The nanobody covers a patch of strands and loops on a C-type lysozyme inhibitor domain-containing protein from Legionella. A loop bearing an aspartate, a tyrosine and a proline runs through the site, which also takes in partly hydrophobic strands and the C-terminal tail. Nothing here rests on a binding experiment: the structures and the effects of mutations are all predictions.

Target sequence: MKKGLAVLMVFLGFPVFAGTKTMECVLQGVSERVIFALPEKAGEMPSIDFVYPVKVSLYSLRDNNLLLMAVDSEDSSRPRLFISAQKTANQSGYDGQFMTDAGGNALQVDNGPVRCHLKQLNRPE

Starting nanobody: QVQLQESGGGLVQPGGSLRLSCAASGSTFSIFTMGWYRQVPGKERELVATISRFGSTYFADSARGRFTISRGNAKNTVYLQMNNLKPEDTAVYYCWSKRVIVGDHSTWGQGTQVTVSS

Co-folded model of the target and the binder:
Amino acid sequence: MKKGLAVLMVFLGFPVFAGTKTMECVLQGVSERVIFALPEKAGEMPSIDFVYPVKVSLYSLRDNNLLLMAVDSEDSSRPRLFISAQKTANQSGYDGQFMTDAGGNALQVDNGPVRCHLKQLNRPE
Amino acid sequence: QVQLQESGGGLVQPGGSLRLSCAASGSTFSIFTMGWYRQVPGKERELVATISRFGSTYFADSARGRFTISRGNAKNTVYLQMNNLKPEDTAVYYCWSKRVIVGDHSTWGQGTQVTVSS
């Protein structure tokens, strides 16, 4: 009797990255953008991309309201970024106000209008 | 699943220059801000410089005016040019990147030693 070798064809699944939903905010008077990934799990904090390293201390995206506060990544007592915005009725965007502190030892506070939009981060090809 | 590889560290005399390089590999589509931290043994890691995906930069007070940071054309490589080096710049320099993904925030390199000594 011949020994049968069963060949199991294992399909190597290519990783499929669903696009990551992001919020991209333009801060009036600041040449930089603030970008963060939207959390999918309750209580999870977003990771924020900003030229100054920060850690989110407060995040809420509830119905039509966005609230975000981030502190210095090395000093939790120093706020570096605050955004409060509301979704507009006829837009997919959020309009509101921001505050940033981009200073070193001394404060360098900026504030003004902010506009945020939902975007999707591109997948690898 | 991003990896950072530093190079360019070494021994240099006071007043000298070094250029550090860091290359990112893996799932680099999510890399945005990149930069450098440094650590002296027995002290906490401190920020040195950052560069955003859009070209904006930040420098710690200790580095401002002496160091420059730039980013390669593909945006997966960052360079730190360190001029007029002083003994207090002696440290392990770590490449760092911010990733824009859910639940994963930062990636660190292995570190490269910079020693400024007469």

Numbering runs sequentially along each chain, not by an antibody scheme. At the start, CDR1 reaches the target's tail and Asp49, CDR2 lies against target residues 32 to 35 and Val51 and Tyr52, and CDR3 extends over target Ala37, Ser47 and Pro53. Every mutation is in the binder and is made on the running best, initially this design.

With isoleucine 101 to alanine, in CDR3, the modelled interface deteriorates. Ile101 only grazes target Ala37 and Ser47, whereas the alanine forms a backbone-to-backbone hydrogen bond with Ser47, and binder Val102 gains contact with target Glu44. These contacts do not explain the setback. The starting design remains the running best.

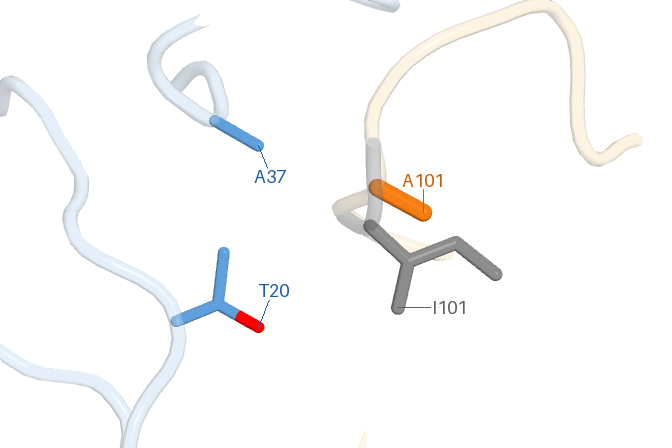
Isoleucine 101 to alanine near target Thr20 and Ala37, with the old side chain gray, the new one orange and target residues blue. These views use one predicted model apiece and draw its polar contacts as dashes; the text goes by what most predictions agree on, which may be fewer bonds.

Serine 30 to glycine in CDR1, together with arginine 99 to glutamate in CDR3, is superior by the score. Position 30 trades a faint contact with target Leu121 for one with Pro124, and position 99 loses its backbone hydrogen bond to target Ser47. Neither change accounts for the gain, although less positive charge may suit a site with several acidic residues. Both mutations are carried forward.

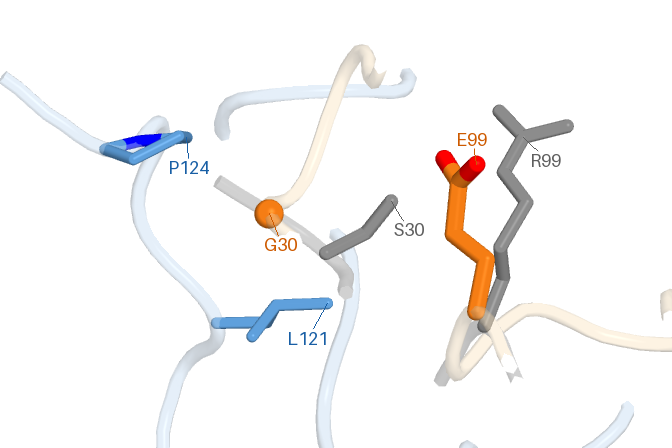
Serine 30 to glycine and arginine 99 to glutamate, with target Leu121 and Pro124.

Tyrosine 58 to histidine, in CDR2, is computed to be strongly unfavorable. Tyr58 rests against target Tyr52. The histidine touches target Val51, Tyr52 and Gly103 and hydrogen bonds to Tyr52 and the Ala102 backbone, but the binder's framework Leu47 loses target Pro53. The new polar contacts seem a poor substitute for the packing around the larger ring.

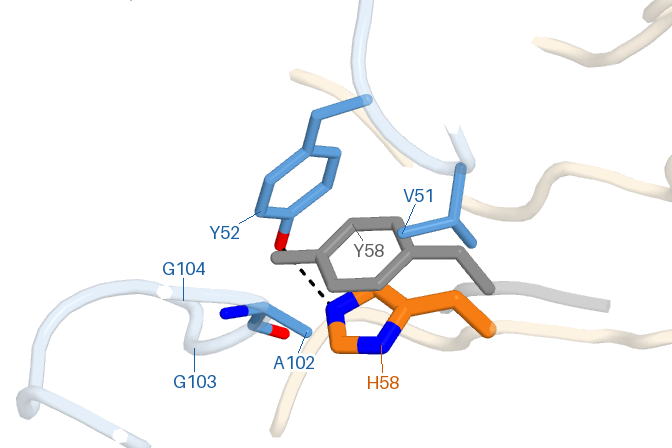
Tyrosine 58 to histidine among target Val51, Tyr52, Ala102 and Gly103.

The variant carrying aspartate 104 to histidine, in CDR3, is predicted to bind much more weakly. The aspartate just brushes target Ser47, while the histidine presses against it, and binder Ile101 gains target Leu121. The added contacts leave the result unexplained, though the extra bulk or the lost charge could contribute.

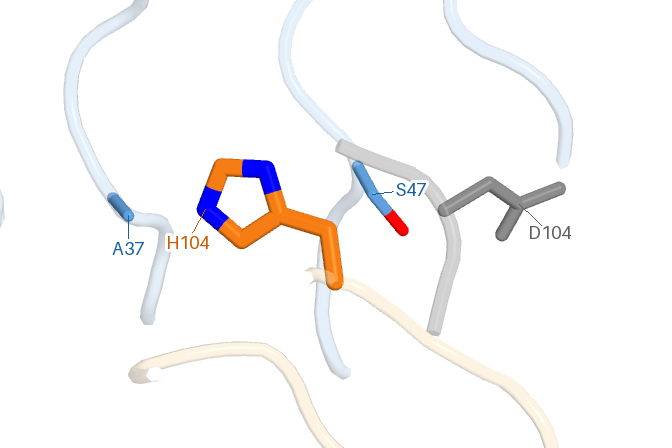
Aspartate 104 to histidine near target Ala37 and Ser47, with the old binder laid onto the new pose.

Changing threonine 33 to histidine in CDR1 makes the modelled interface deteriorate sharply. Thr33 hydrogen bonds to target Asp49 through both backbone and side chain, and also to the backbone of target Phe50. The variant cannot be placed reliably on the target. A ring probably does not fit where the small hydroxyl approaches the loop.

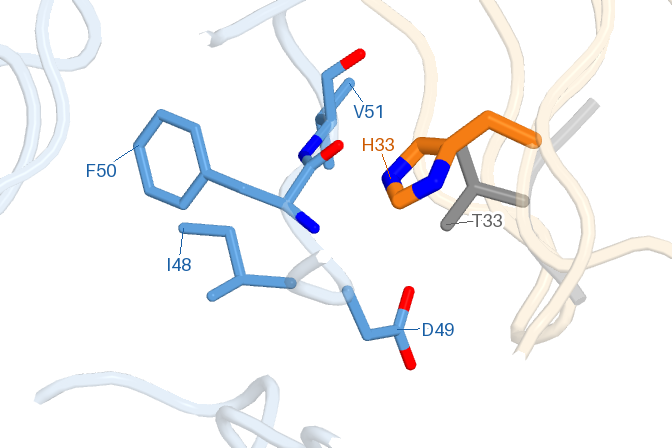
Threonine 33 to histidine, with target Ile48, Asp49, Phe50 and Val51.

Threonine 50 to aspartate, in CDR2, is far inferior by the score. Thr50 hydrogen bonds to the backbone of target Val51 and lies against target Pro53, and with aspartate no dependable binding pose emerges. A plausible reason is that a carboxylate is costly to bury and cannot donate a hydrogen bond as the hydroxyl can.

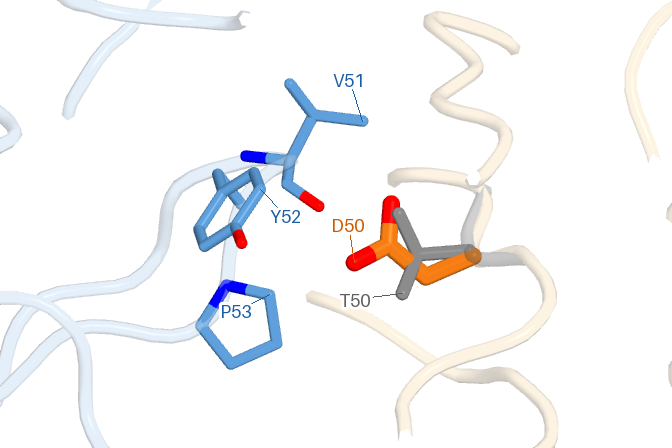
Threonine 50 to aspartate near target Val51, Tyr52 and Pro53, with the variant laid onto the earlier pose.

With phenylalanine 32 to asparagine in CDR1 and arginine 53 to serine in CDR2, the modelled interface improves. Phe32 packs against target Ile35 and Asp49, while Asn32 hardly reaches Asp49. Arg53 has no stable partner, but Ser53 hydrogen bonds to that aspartate through both backbone and hydroxyl, as binder Thr33 gives up its backbone bond to it. Binder Phe54 also spreads onto target Glu24 and Val34, and binder Phe29 onto target Thr20. The serine's bonds may well help, but the mutations are not tested apart. Both enter the running best.

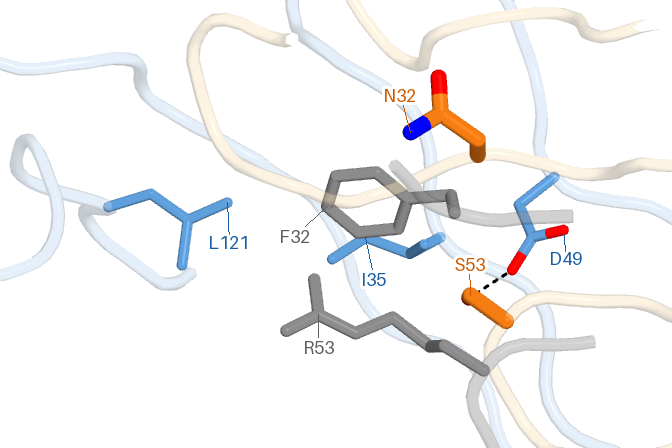
Phenylalanine 32 to asparagine and arginine 53 to serine, with target Ile35, Asp49 and Leu121.

Pairing phenylalanine 29 to glutamate in CDR1 with serine 56 to histidine in CDR2 is computed to be very unfavorable. Phe29 lies across target Thr20, Leu121, Asn122 and Arg123, and the glutamate holds none of them. Position 56 leaves target Val51 for Ser31 and Glu32, hydrogen bonding to the Ser31 backbone. Losing the aromatic contact with the tail is a likely cost, though the histidine may share the blame.

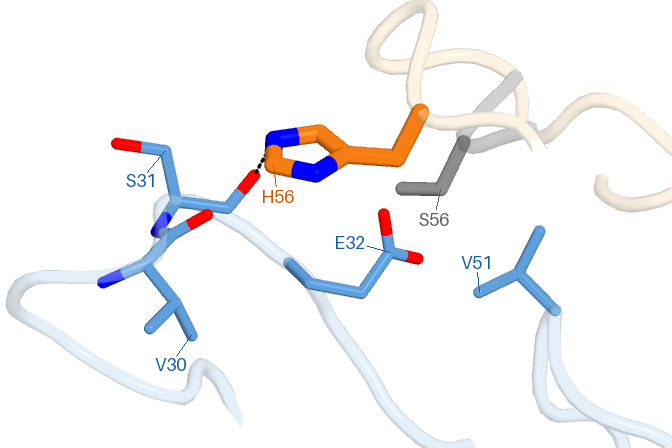
Serine 56 to histidine, with target Val30, Ser31, Glu32 and Val51.

Much weaker binding is predicted for threonine 33 to arginine combined with glutamate 99 to serine. Arg33 replaces the threonine's hydrogen bond to target Asp49 with salt bridges to target Glu32 and Asp49, while position 99 loses the backbone bond to target Ser47 that it makes in the running best. The pose shifts, separating binder Thr50 from the target Val51 backbone and binder Leu47 from target Pro53. Charge pairing apparently cannot make up for the disturbed fit along the loop.

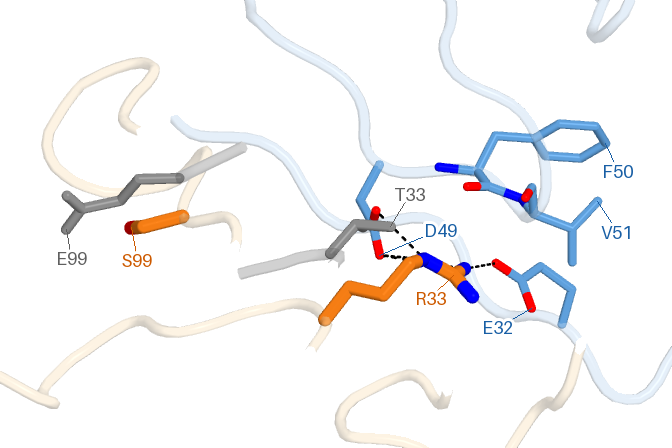
Threonine 33 to arginine and glutamate 99 to serine, with target Glu32, Asp49, Phe50 and Val51.

Serine 52 to glycine plus tyrosine 58 to aspartate, both in CDR2, gives a variant that is greatly inferior by the score. Ser52 lightly contacts target Asp49 and Val51, and Tyr58 sits against target Tyr52 and Gly104. The variant's placement is too uncertain to assign new contacts. Exchanging an aromatic ring for a short, charged group probably removes useful packing, and glycine may loosen the loop.

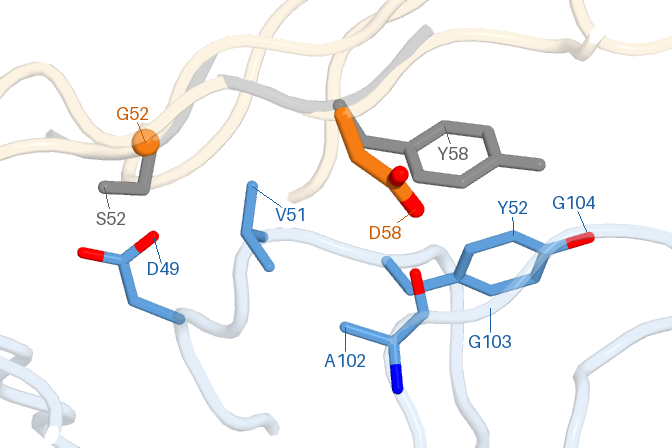
Serine 52 to glycine and tyrosine 58 to aspartate near target Asp49, Val51, Tyr52 and Gly104, with the variant laid onto the earlier pose.

The modelled interface deteriorates severely with phenylalanine 29 to valine and phenylalanine 54 to leucine. Val29 only skims the target tail that Phe29 covers. Leu54 keeps target Arg33 and Ile35 but loses Glu24 and Val34. Both replacements are hydrophobic, which suggests that at least one position needs the breadth of a ring as well.

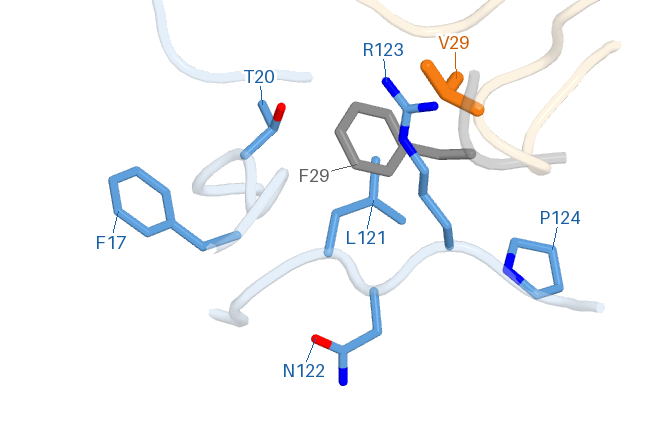
Phenylalanine 29 to valine, with target Thr20 and Leu121 through Pro124.

Phenylalanine 54 to isoleucine, alongside valine 102 to isoleucine in CDR3, is computed to be unfavorable. Of the target strand residues under Phe54, the isoleucine retains only Arg33. Val102 contacts target Ala37, Pro39 and Glu44, whereas Ile102 finds no lasting partner. Packing shrinks at both sites, so either could be responsible.

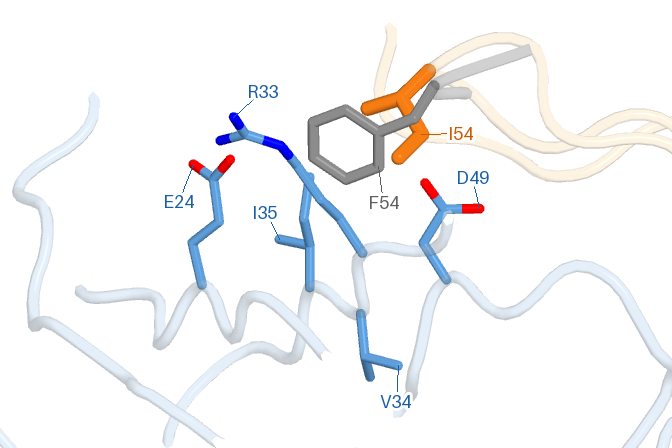
Phenylalanine 54 to isoleucine, with target Glu24, Arg33, Val34 and Ile35.

A variant with tyrosine 58 to lysine and glutamate 99 to tyrosine is predicted to bind far more weakly. Beforehand, Tyr58 meets target Tyr52 and Gly104, and the Glu99 backbone bonds to target Ser47. Afterwards there is no trustworthy pose. The effects cannot be separated, but the result agrees with the histidine and aspartate variants in suggesting that position 58 prefers tyrosine.

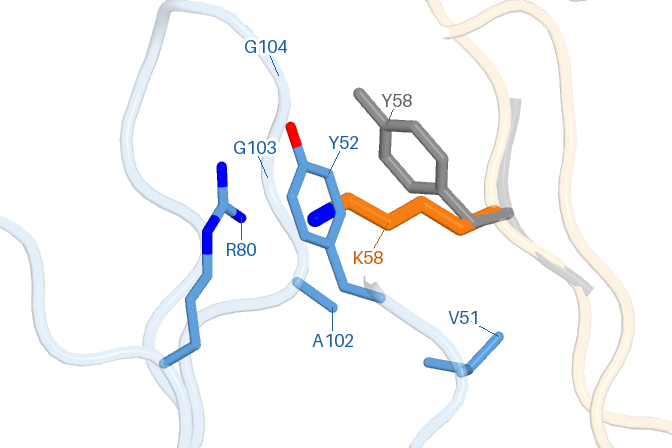
Tyrosine 58 to lysine near target Tyr52, Arg80 and Gly104, with the variant laid onto the earlier pose.

Serine 53 to glycine with phenylalanine 54 to tyrosine is markedly inferior by the score. Glycine loses the serine's hydrogen bonds to target Asp49, and Tyr54 keeps target Arg33 while leaving Glu24, Val34 and Ile35. Binder Thr50 and Trp96 also come away from target Pro53. The added hydroxyl may stop the ring from settling on the strands, or glycine may leave CDR2 less well anchored.

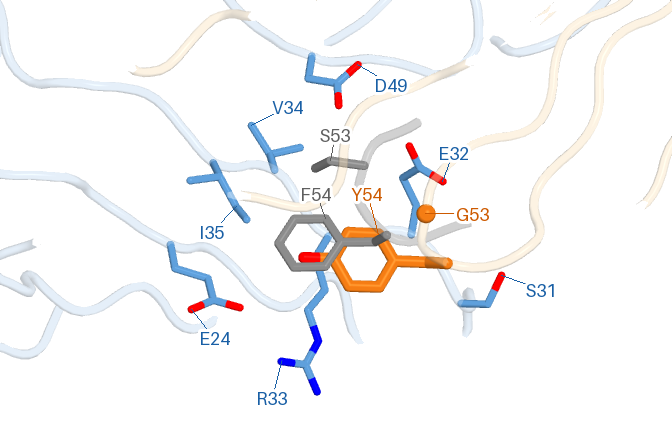
Serine 53 to glycine and phenylalanine 54 to tyrosine, with target Glu24, Arg33, Val34, Ile35 and Asp49.

With serine 52 to asparagine, the nanobody is predicted to bind more tightly. Ser52 makes only glancing contact with target Asp49 and Val51. Asn52 packs against Asp49 and hydrogen bonds to the backbones of target Arg33 and Asp49, so its longer amide appears to bridge strand and loop. Binder Thr33 switches from the target's Asp49 side chain to the Asp49 and Phe50 backbone. This variant becomes the running best.

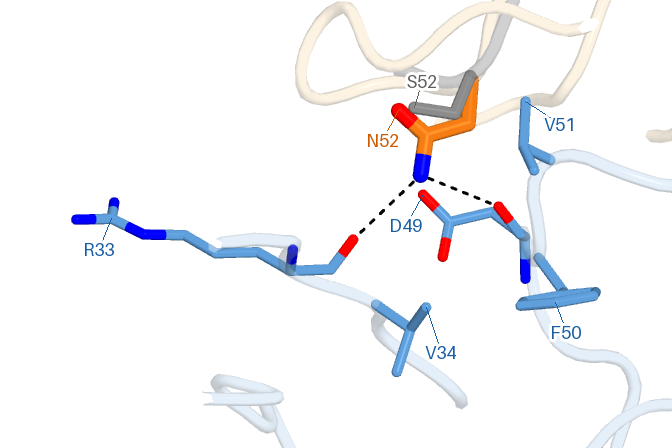
Serine 52 to asparagine, with target Arg33, Val34, Asp49 and Val51.

Threonine 28 to phenylalanine in CDR1, with aspartate 104 to alanine, leaves the modelled interface about level. Phe28 keeps the threonine's contact with target Arg123, adds a backbone hydrogen bond to it and reaches target Phe17. Ala104 loses the hydrogen bond that Asp104 now makes to target Ser47, and binder Ile101 leaves target Thr20 and Ala37. Gains and losses may cancel, or both mutations may matter little. Neither is kept.

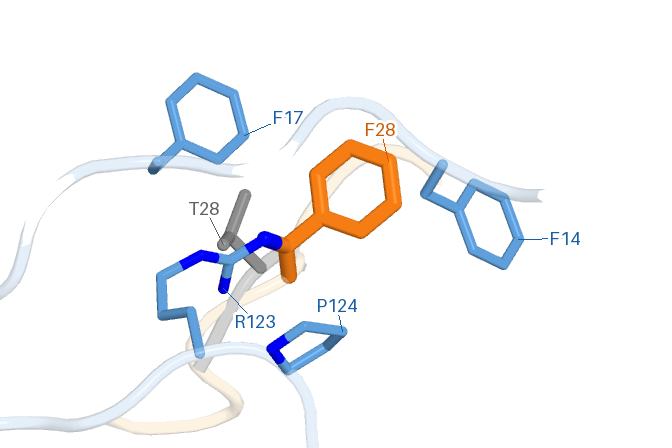
Threonine 28 to phenylalanine, with target Phe14, Phe17, Arg123 and Pro124.

Returning asparagine 52 to serine while changing lysine 98 to arginine in CDR3 is computed to be unfavorable. Arg98 bonds to the backbones of target Ile48 and Val54, just as the lysine does. Ser52 touches target Val51 but lacks the asparagine's bridge, and binder Thr33 loses its bonds to the target backbone. The reversion is the likelier cause, given the earlier result for position 52 alone.

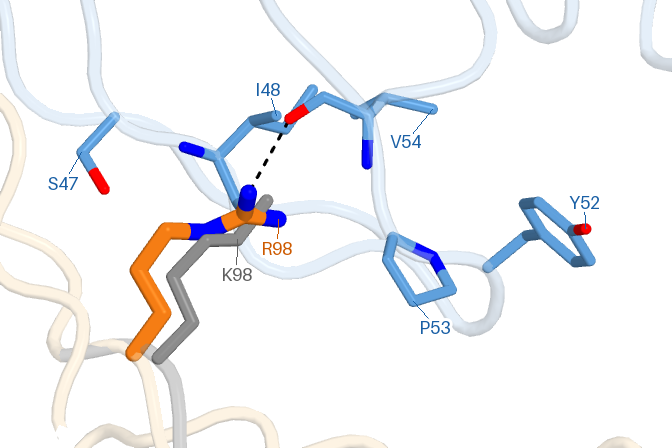
Lysine 98 to arginine, with target Ser47, Ile48, Pro53 and Val54.

Phenylalanine 29 to serine with phenylalanine 54 to leucine is inferior by the score, and by a wide margin. Phe29 covers target Leu121 through Pro124, where serine makes no consistent contact. Leu54 holds only target Arg33, giving up Glu24, Val34 and Ile35. Smaller side chains again seem unable to replace the packing of these rings.

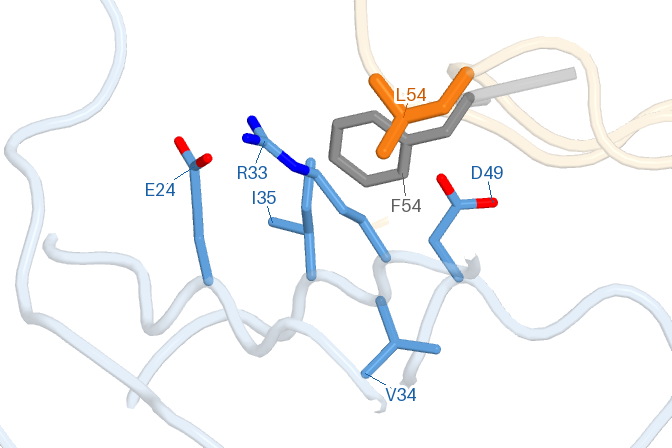
Phenylalanine 54 to leucine, with target Glu24, Arg33, Val34 and Ile35.

The best design overall carries serine 30 to glycine, phenylalanine 32 to asparagine, serine 52 to asparagine, arginine 53 to serine and arginine 99 to glutamate. It is far superior to the start by the score, and its interface is predicted with confidence.

Final nanobody: QVQLQESGGGLVQPGGSLRLSCAASGSTFGINTMGWYRQVPGKERELVATINSFGSTYFADSARGRFTISRGNAKNTVYLQMNNLKPEDTAVYYCWSKEVIVGDHSTWGQGTQVTVSS

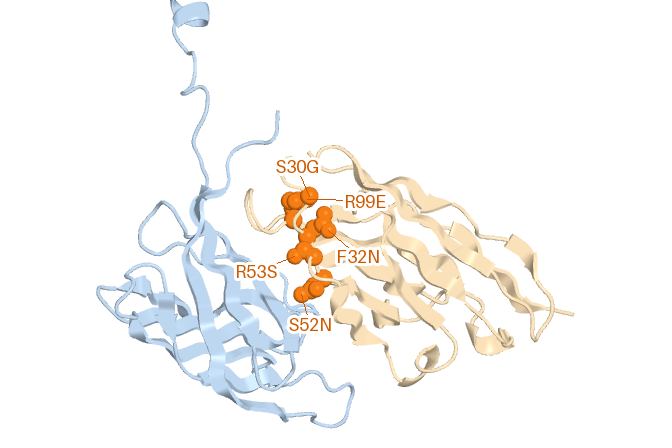
The whole final complex, with the target pale blue, the binder pale orange and side chains that differ from the start as orange spheres.

The predictions favor a binder that meets the target loop around Asp49 with compact, neutral hydrogen-bonding side chains. Binder Thr33 and Thr50 engage the loop's backbone, Ser53 holds the target aspartate, and Asn52 links the loop to the backbone of target Arg33. Of the retained mutations, only the asparagine at 52 shows its benefit in isolation. Binder Lys98 adds bonds to the target backbone, which arginine can also make.

Around this polar center, the predictions favor aromatic packing: binder Phe29 on the target's tail, Phe54 across target Glu24 and Arg33 to Ile35, and Tyr58 against target Tyr52, with binder Leu47 and Trp96 covering target Pro53. The case for each phenylalanine rests on paired mutations, though these all point the same way.

The changes to avoid, by the same predictions, are bulky residues at binder position 33, aspartate at 50, histidine at 104, and smaller or more polar replacements for the rings at 29, 54 and 58. A new hydrogen bond or salt bridge is not enough reason to keep a mutation, since several variants gain one while the modelled interface deteriorates.